The target is a polyketide cyclase/dehydrase/lipid transport protein from Frigoribacterium.

Target sequence: MMVTVQRSGGFAGLTRTWQVDVAAEPDTESWLVLLDLVPWSEAPAPTQPVQPDRFVWVISAETSPAKKAKLPEQQVTGPWRELVDRVREVSDAEGEGERGAAHDPTAPGHGA

Starting nanobody, numbered sequentially along the chain: EVQLVESGGGLVQAGGSLRLSCVASGINIEKHLMAWYRQPPGNERDWVATIYGETTRYADSVKGRFTVSRDNAKNTLYLQMNSLEPEDTATYYCWDLRGRIWGQGTLVTVSS

This is the structural model for those sequences.
């Protein structure tokens, strides 16, 4: 079961993507609890317009049914923050062993 | 640096009770998804319980017998284990989902 976190925007307007196969993780059940805690169907009210130089996050999970949410940066809070941060940390750690020299950031799934 | 230190394990008769502690440093457990896992002798680690905010979840095998809690002032996670059974014999580990960190474990032995 893939969980994908995508960040877009910021000063450079770039898009970054992080992914984790939760079923392959040693702590799958803790991931499943976290995925159940995030409010997928309570779309955040658009309480503020999208601000320039702020990131926008797209988060998806290949559950049954599949789930997807799009959040402005200021709404990545609580269990959303926990999920986003953990997906990035695991995705970056998995790419660390496959990196060549520090000056070669071209391989897919590796950090810049 | 993040550290998790479990304690409170020991030998107990079936039907008895123990309370395990996990003292965390380097993180504030109040905002993190924390969990207990256990590894029975010769087996893989199994999920026991998870706490995030005010929400708790338990494996079916421990529901009604075990209670996870935390003391935010002491940055300490607890597992209260009641009505212990020989099948609860395991090394118990505290887990921080974000840190990908296990503690050293604390052995619980339940004699029949």
């Amino acid at each position: 079961m893939m969980v994908t976190v995508q960040r877009s925007g910021g000063f450079a307007g770039l898009t970054r993507t992080w992914q984790v196969d939760v079923a392959a993780e040693p702590d799958t059940e803790s991931w499943l609890v976290l995925l159940d805690l995030v409010p997928w169907s309570e779309a955040p009210a658009p309480t503020q317009p999208v601000q320039p130089d702020r990131f926008v996050w797209v988060i998806s999970a290949e559950t049954s049914p599949a789930k997807k949410a799009k959040l402005p940066e200021q709404q990545v809070t609580g269990p959303w923050r926990e999920l986003v941060d953990r997906v990035r940390e695991v995705s970056d750690a998995e790419g660390e062993g496959e990196r060549g020299a520090a000056h070669d950031p071209t391989a897919p799934g590796h950090g810049a | 640096e993040v550290q998790l230190v479990e304690s409170g394990g020991g030998l107990v008769q079936a039907g008895g009770s123990l309370r395990l502690s996990c003292v965390a440093s380097g993180i504030n457990i109040e905002k993190h998804l924390m969990a207990w896992y256990r590894q029975p002798p010769g087996n893989e680690r199994d999920w026991v319980a998870t706490i995030y905010g005010e929400t708790t979840r338990y494996a079916d095998s421990v529901k009604g017998r075990f209670t996870v809690s935390r003391d935010n002032a002491k940055n300490t996670l607890y597992l209260q284990m009641n009505s212990l059974e020989p099948e609860d014999t395991a090394t118990y580990y505290c887990w921080d989902l974000r840190g990908r960190i296990w503690g050293q474990g604390t052995l619980v032995t339940v004699s029949s």

All structures and binding effects described here are predicted by computation, not measured in a laboratory.

## Round 1: L33→M, R57→Q and R98→W

Carrying L33→M in CDR1, R57→Q in CDR2 and R98→W in CDR3, the binder is predicted to bind worse than the parent sequence, meaning the best design so far, here the starting nanobody. Neither design has a reliable placement on the target, so contacts cannot explain the loss, and no single swap can be blamed.

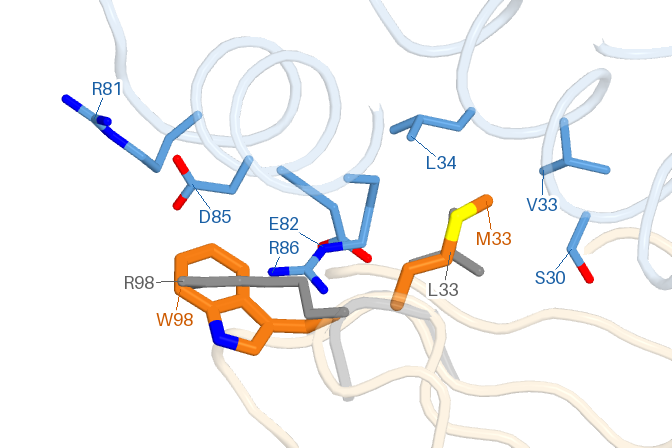
R98→W and L33→M near target V33, L34, E82 and R86, with the old binder overlaid on the new pose, old side chains gray, new ones orange and target residues blue. Each close-up shows one of several predicted models, with close polar atoms joined by dashes; the discussion ignores those that don't recur across predictions.

## Round 2: R100→Q

The R100→Q variant is expected to bind the target less avidly than the parent sequence. Glutamine keeps this CDR3 position polar but removes its positive charge. The placement is uncertain before and after, so we cannot point to a lost partner.

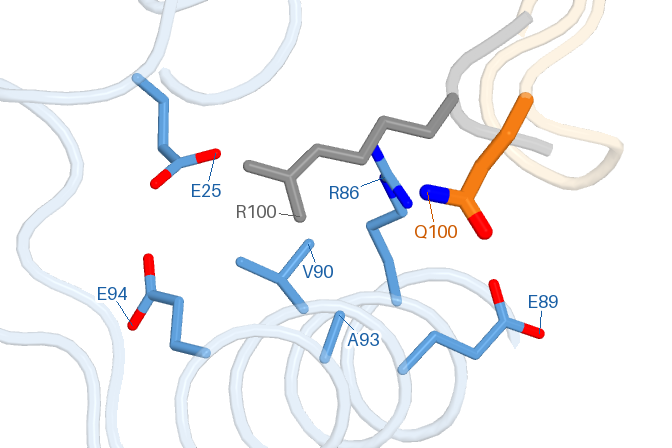
R100→Q with target E25, R86, E89 and V90.

## Round 3: R100→L

If the binder is given R100→L, it is predicted to bind the target worse. Again there is no dependable pose to inspect. A polar and a hydrophobic replacement have now both fallen short, which hints that arginine's charge or reach matters here.

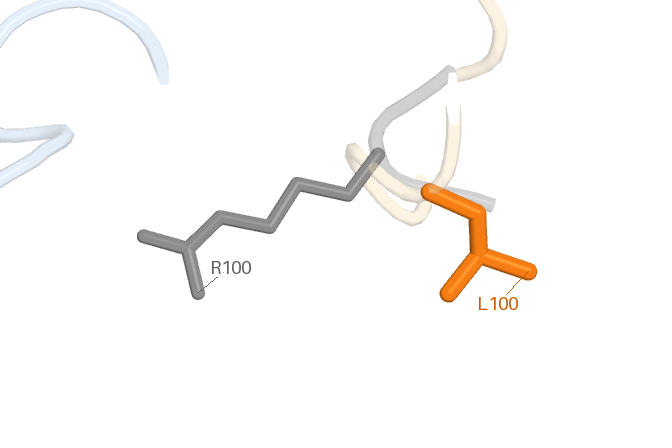
R100→L, with the old binder overlaid on the new pose and no target residue close enough to draw.

## Round 4: Y52→Q, L97→D and R100→I

With Y52→Q in CDR2 and both L97→D and R100→I in CDR3, the binder has weaker predicted binding than the parent sequence. The swaps remove an aromatic ring, turn a hydrophobic residue into an acid and take away a positive charge. With the pose still unresolved, we cannot separate their effects.

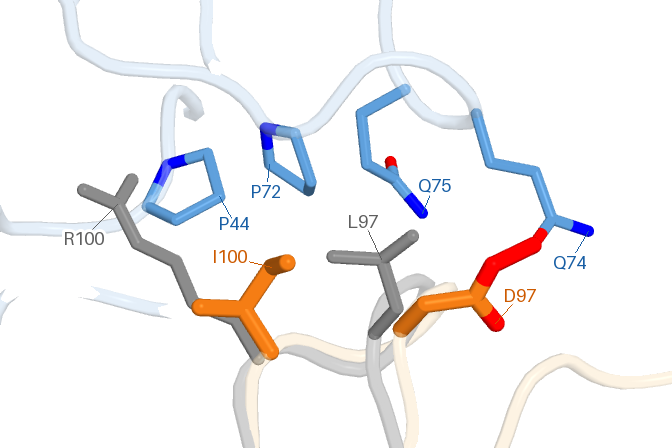
L97→D and R100→I near target P44, P72, Q74 and Q75, with the old binder overlaid on the new pose.

## Round 5: R98→K

The R98→K variant is expected to bind about as well as the parent sequence. Lysine preserves the positive charge, but neither design docks convincingly, so the tie says little about what this position needs. The starting nanobody remains the parent sequence.

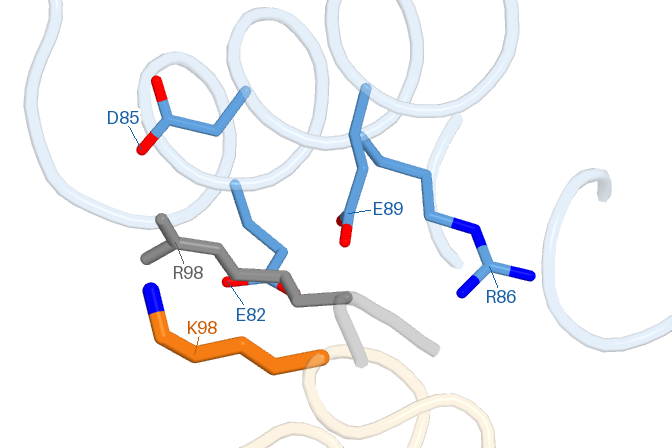
R98→K with target E82, D85, R86 and E89.

## Round 6: H32→K

Given H32→K in CDR1, the binder is predicted to bind the target better. The model now settles on a placement, in which binder K32 just grazes target E82. Attraction between lysine and glutamate may help, though so faint a contact is a thin explanation. The swap is carried forward.

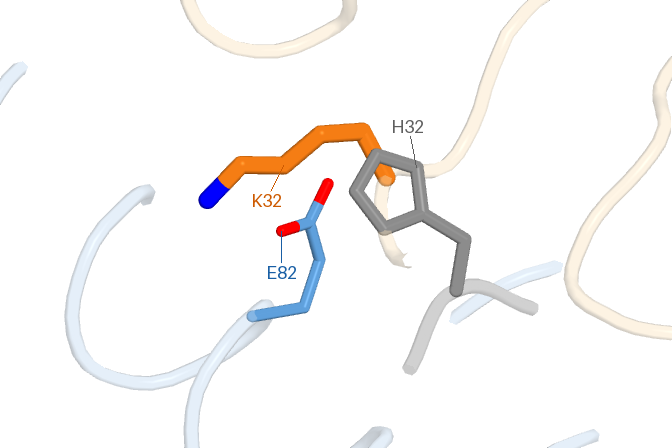
H32→K with target E82.

## Round 7: N28→T, L97→F and G99→A

Carrying N28→T in CDR1 with L97→F and G99→A in CDR3, the binder is predicted to bind better than the parent sequence. Binder L97 lies against target S30, W31, L34 and R86, and its backbone hydrogen-bonds to R86. F97 keeps all of this and also reaches target D27.

Binder position 28 has no lasting contact in either design, and A99 loses the light touch that glycine had on target R86. Binder L33 also gives up its packing and backbone hydrogen bond with target E82. A larger ring plausibly suits the hydrophobic surface at target W31 and L34, but the credit belongs to the swaps as a group. All three are carried forward.

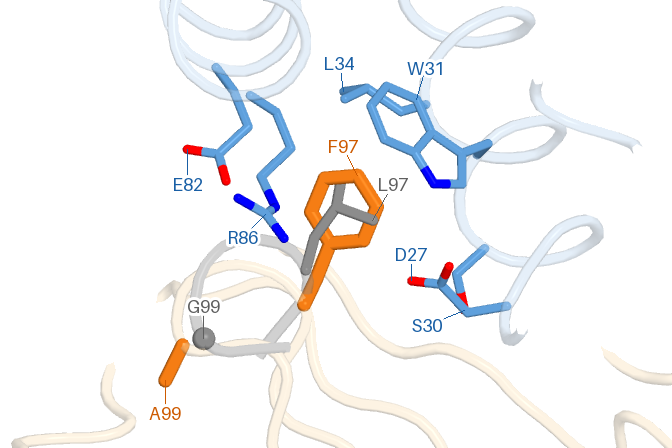
L97→F and G99→A with target D27, S30, W31, L34, E82 and R86.

## Round 8: K32→H

The K32→H variant, which restores the original CDR1 residue, is expected to bind far more avidly than the parent sequence. Neither lysine nor histidine holds a steady contact here, and the visible changes are in CDR3. Binder R100 gains a salt bridge with target D27. Binder R98 leaves target E89, losing a salt bridge, and comes near the like-charged target R86, while binder F97 loses its backbone hydrogen bond to R86.

The effect seems indirect, and this mixed exchange does not fully explain its size. Compare round 6: the preferred residue at a position can depend on the rest of the sequence. The new parent sequence has H32 with T28, F97 and A99.

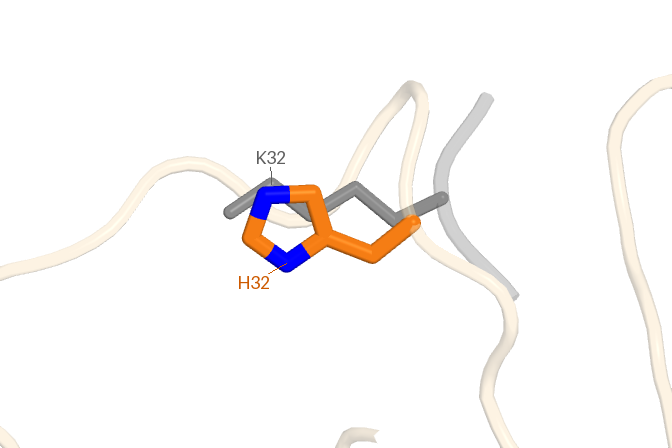
K32→H, with the old binder overlaid on the new pose and no target residue close enough to draw.

## Round 9: L33→Q, R98→H and R100→M

If the binder is given L33→Q, R98→H and R100→M, it is predicted to bind far worse. In the parent sequence, binder L33 rests on target L34, binder R98 forms a salt bridge with target E82, and binder R100 pairs with target E25 and D27. The variant has no reliable pose. Losing hydrophobic packing and charge pairing together is a plausible cause, though the share of each swap is unknown.

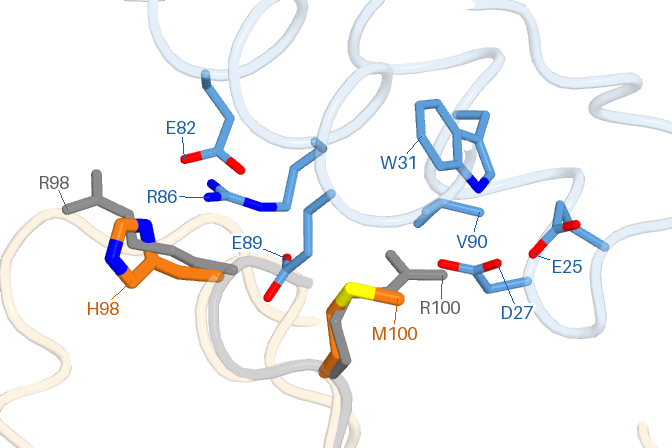
R100→M and R98→H near target E25, D27, E82 and R86, with the variant overlaid on the earlier design's pose.

## Round 10: T55→I

With T55→I in CDR2, the binder is predicted to bind like the parent sequence. Both side chains lean on target L37. Both branch at the beta carbon, and apparently neither threonine's hydroxyl nor isoleucine's extra hydrophobic bulk makes much difference. T55 stays.

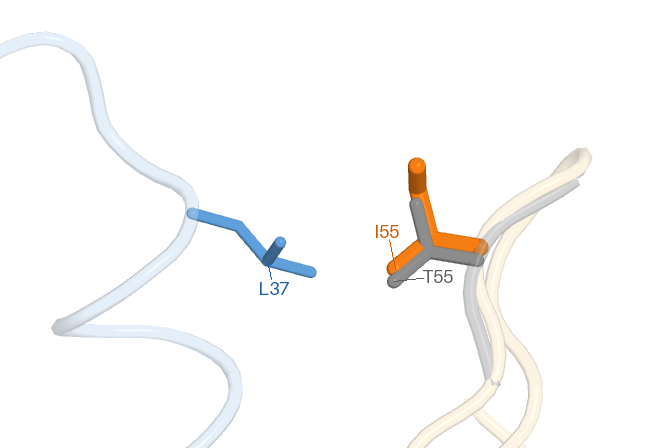
T55→I with target L37.

## Round 11: L33→R

The L33→R variant is expected to bind far less avidly than the parent sequence. The leucine contact between binder L33 and target L34 gives way to a complex that cannot be placed with confidence. Arginine is long, charged and costly to strip of water, which probably makes it a poor match for this hydrophobic stretch of target helix.

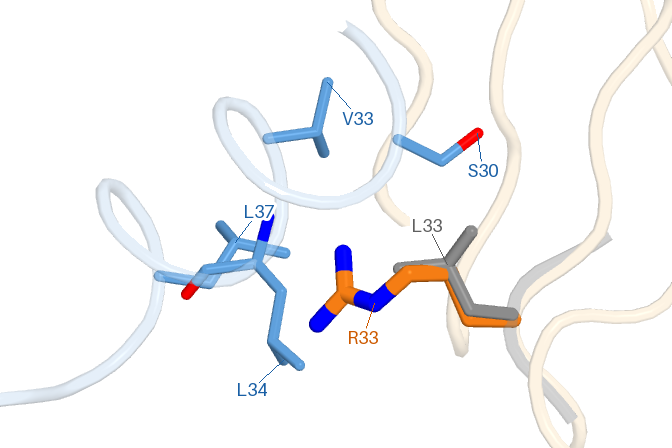
L33→R near target S30, V33, L34 and L37, with the variant overlaid on the earlier design's pose.

## Round 12: R57→S

Given R57→S in CDR2, the binder is predicted to bind far worse. Binder R57 does two jobs, lying against target V33 and forming a salt bridge with target D36. Serine only brushes V33 and has no charge to offer D36. The position appears to need length and positive charge, although this swap cannot tell us which matters more.

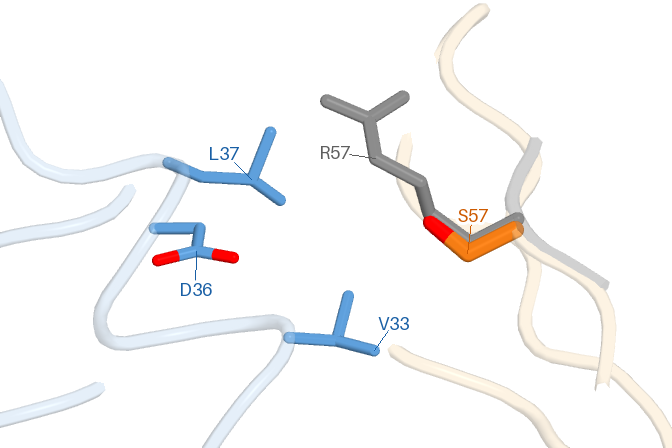
R57→S with target V33, D36 and L37.

## Round 13: L33→V, Y52→N and F97→K

Carrying L33→V, Y52→N and F97→K, the binder is predicted to bind far worse than the parent sequence. All three original residues meet target L34. Binder Y52 also covers target L37 and P79, and binder F97 covers target S30, W31, E82 and R86. No trustworthy pose remains after the swaps. Shrinking the leucine and replacing both rings with polar groups probably dismantles the hydrophobic center of the interface, but we cannot single out one swap.

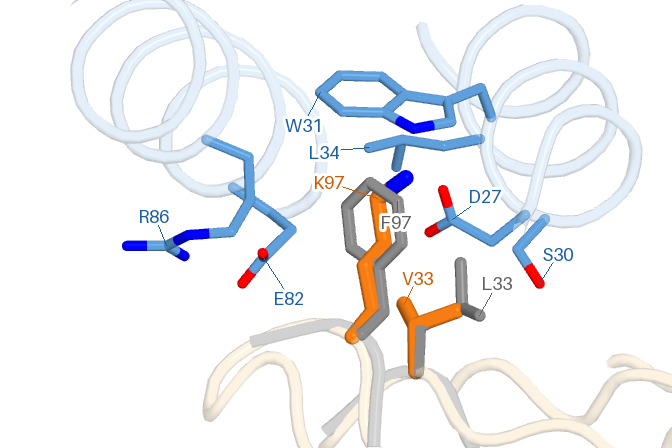
F97→K and L33→V near target S30, W31, L34 and R86, with the variant overlaid on the earlier design's pose.

## Round 14: Y52→F

The Y52→F variant is expected to bind about as well as the parent sequence. Phenylalanine keeps tyrosine's contacts with target L34, L37 and P79 and adds one with target E82. This suggests that the ring does the work and the hydroxyl is dispensable. With no clear gain, Y52 stays.

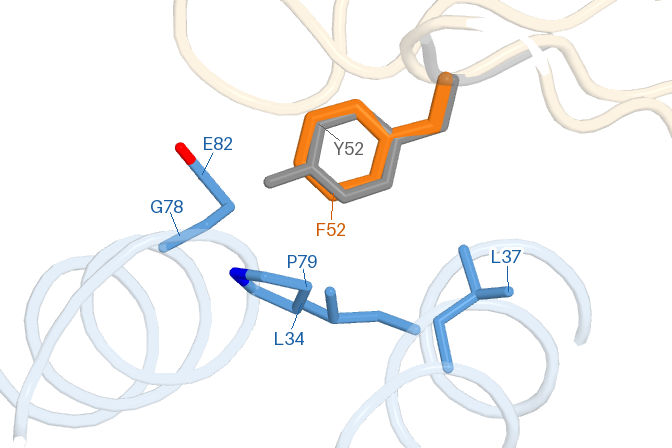
Y52→F with target L34, L37, P79 and E82.

## Round 15: R100→I

If the binder is given R100→I, it is predicted to bind far worse. The salt bridges to target E25 and D27 disappear, the pose shifts, and isoleucine settles against target R86 and E89. Binder Y52 trades target L34 for E82, and binder F97 loses E82 but regains its backbone hydrogen bond to target R86. Binder R98 moves away from R86 and gains a salt bridge with target D85.

These new contacts do not make up the loss. R100 probably anchors the binder to the target's acidic loop, a reading consistent with the losses for glutamine and leucine in rounds 2 and 3.

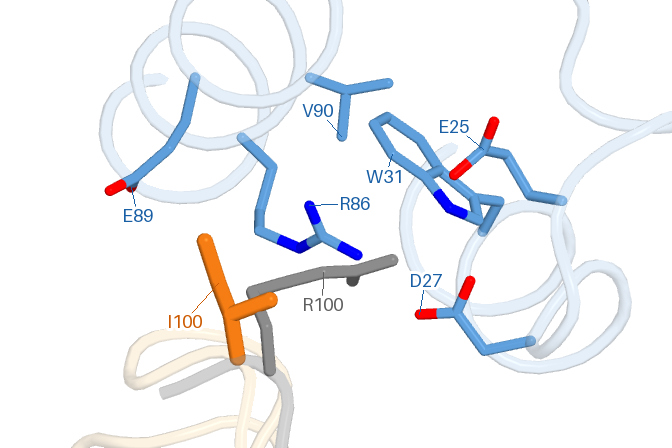
R100→I with target E25, D27, R86 and E89.

## Round 16: R98→L

With R98→L, the binder has far weaker predicted binding than the parent sequence. Leucine still contacts target E82 and hydrogen-bonds to it through the backbone, but the salt bridge is gone and the pose shifts. Binder R100 loses target E25 and presses against the like-charged target R86. Binder Y52 leaves target L34, and binder framework residue Y37 loses its hydrogen bond to the backbone of target D27. Binder F97 again gains its backbone bond to R86.

Although R98 itself sits near target R86, its pairing with E82 seems to outweigh that repulsion and help hold the wider interface in place.

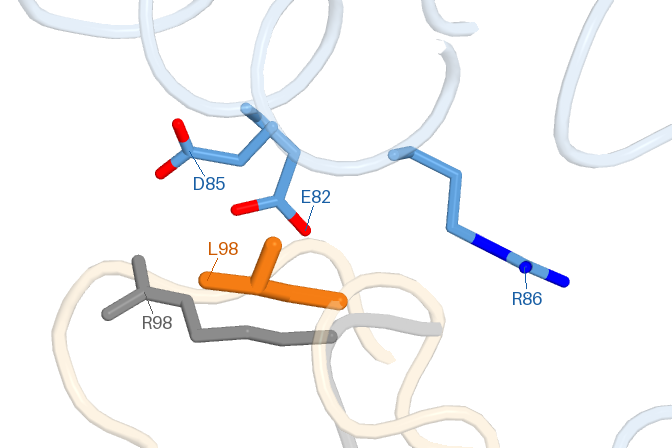
R98→L with target E82, D85 and R86.

## Round 17: A35→T, Y52→G and R98→L

The variant with A35→T in CDR1, Y52→G and R98→L is expected to bind far less avidly than the parent sequence, and it has no dependable pose. Binder A35 makes only glancing contact with target S30, whereas glycine removes the whole ring that covers target L34, L37 and P79. Since R98→L is very costly on its own, we learn little about the other two swaps.

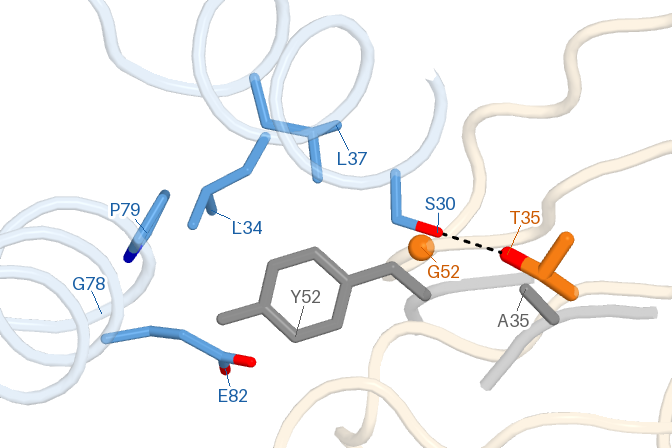
Y52→G and A35→T with target S30, L34, L37 and P79.

## Round 18: L33→K

Given L33→K, the binder is predicted to bind far worse. As with arginine, a design in which binder L33 sits against target L34 becomes one with no reliable placement. The shared result suggests that a long, positively charged side chain is unwelcome beside that leucine. The parent sequence is kept.

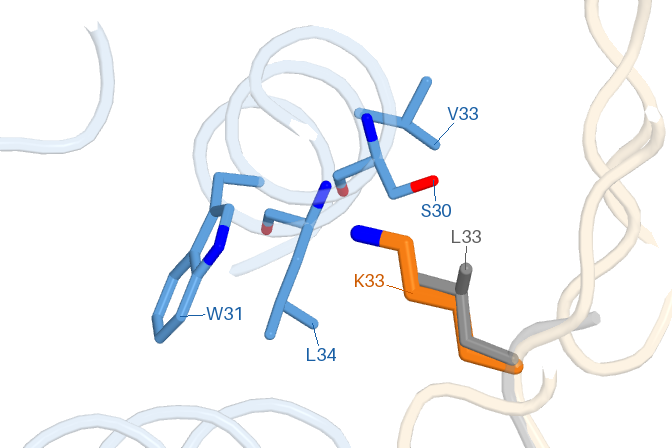
L33→K near target S30, W31, V33 and L34, with the variant overlaid on the earlier design's pose.

## What the target wants

The best design comes from round 8 and differs from the start by N28→T, L97→F and G99→A. It has a confidently modelled interface and is predicted to bind far better than the starting nanobody.

Best sequence: EVQLVESGGGLVQAGGSLRLSCVASGITIEKHLMAWYRQPPGNERDWVATIYGETTRYADSVKGRFTVSRDNAKNTLYLQMNSLEPEDTATYYCWDFRARIWGQGTLVTVSS

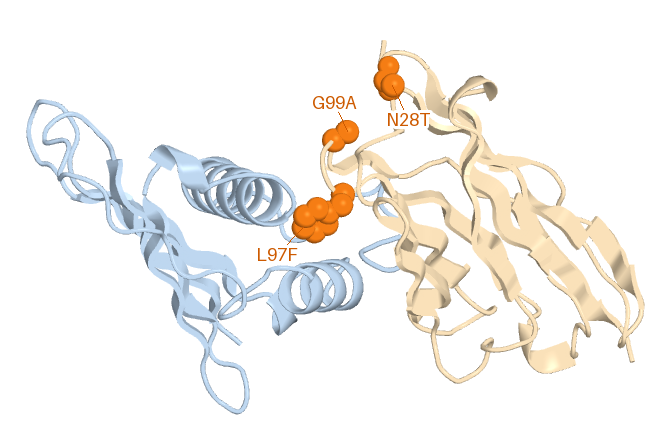
The whole final complex, with the target pale blue, the binder pale orange and the side chains that differ from the start as orange spheres.

The predictions favor a hydrophobic center around target L34, supplied by leucine at binder position 33, tyrosine or phenylalanine at 52, and phenylalanine at 97, though F97 arrives with two other swaps. Nearby, binder position 55 accepts threonine or isoleucine against target L37. Other modelled contacts go untested: binder W47 and T50 meet target V33, binder Y37 hydrogen-bonds to target D27 and S30, and binder W95 to target D27.

Around that center, they favor long, positive side chains facing the target's acids: binder R57 at target D36, binder R98 at target E82, and binder R100 at target E25 and D27. With the three retained swaps in place, they also prefer histidine to lysine at binder position 32, despite its lack of steady contact.

The changes to avoid, on these predictions, are a positive charge at binder position 33, neutral replacements for any of the three arginines, and combinations that strip the aromatic rings from the hydrophobic center.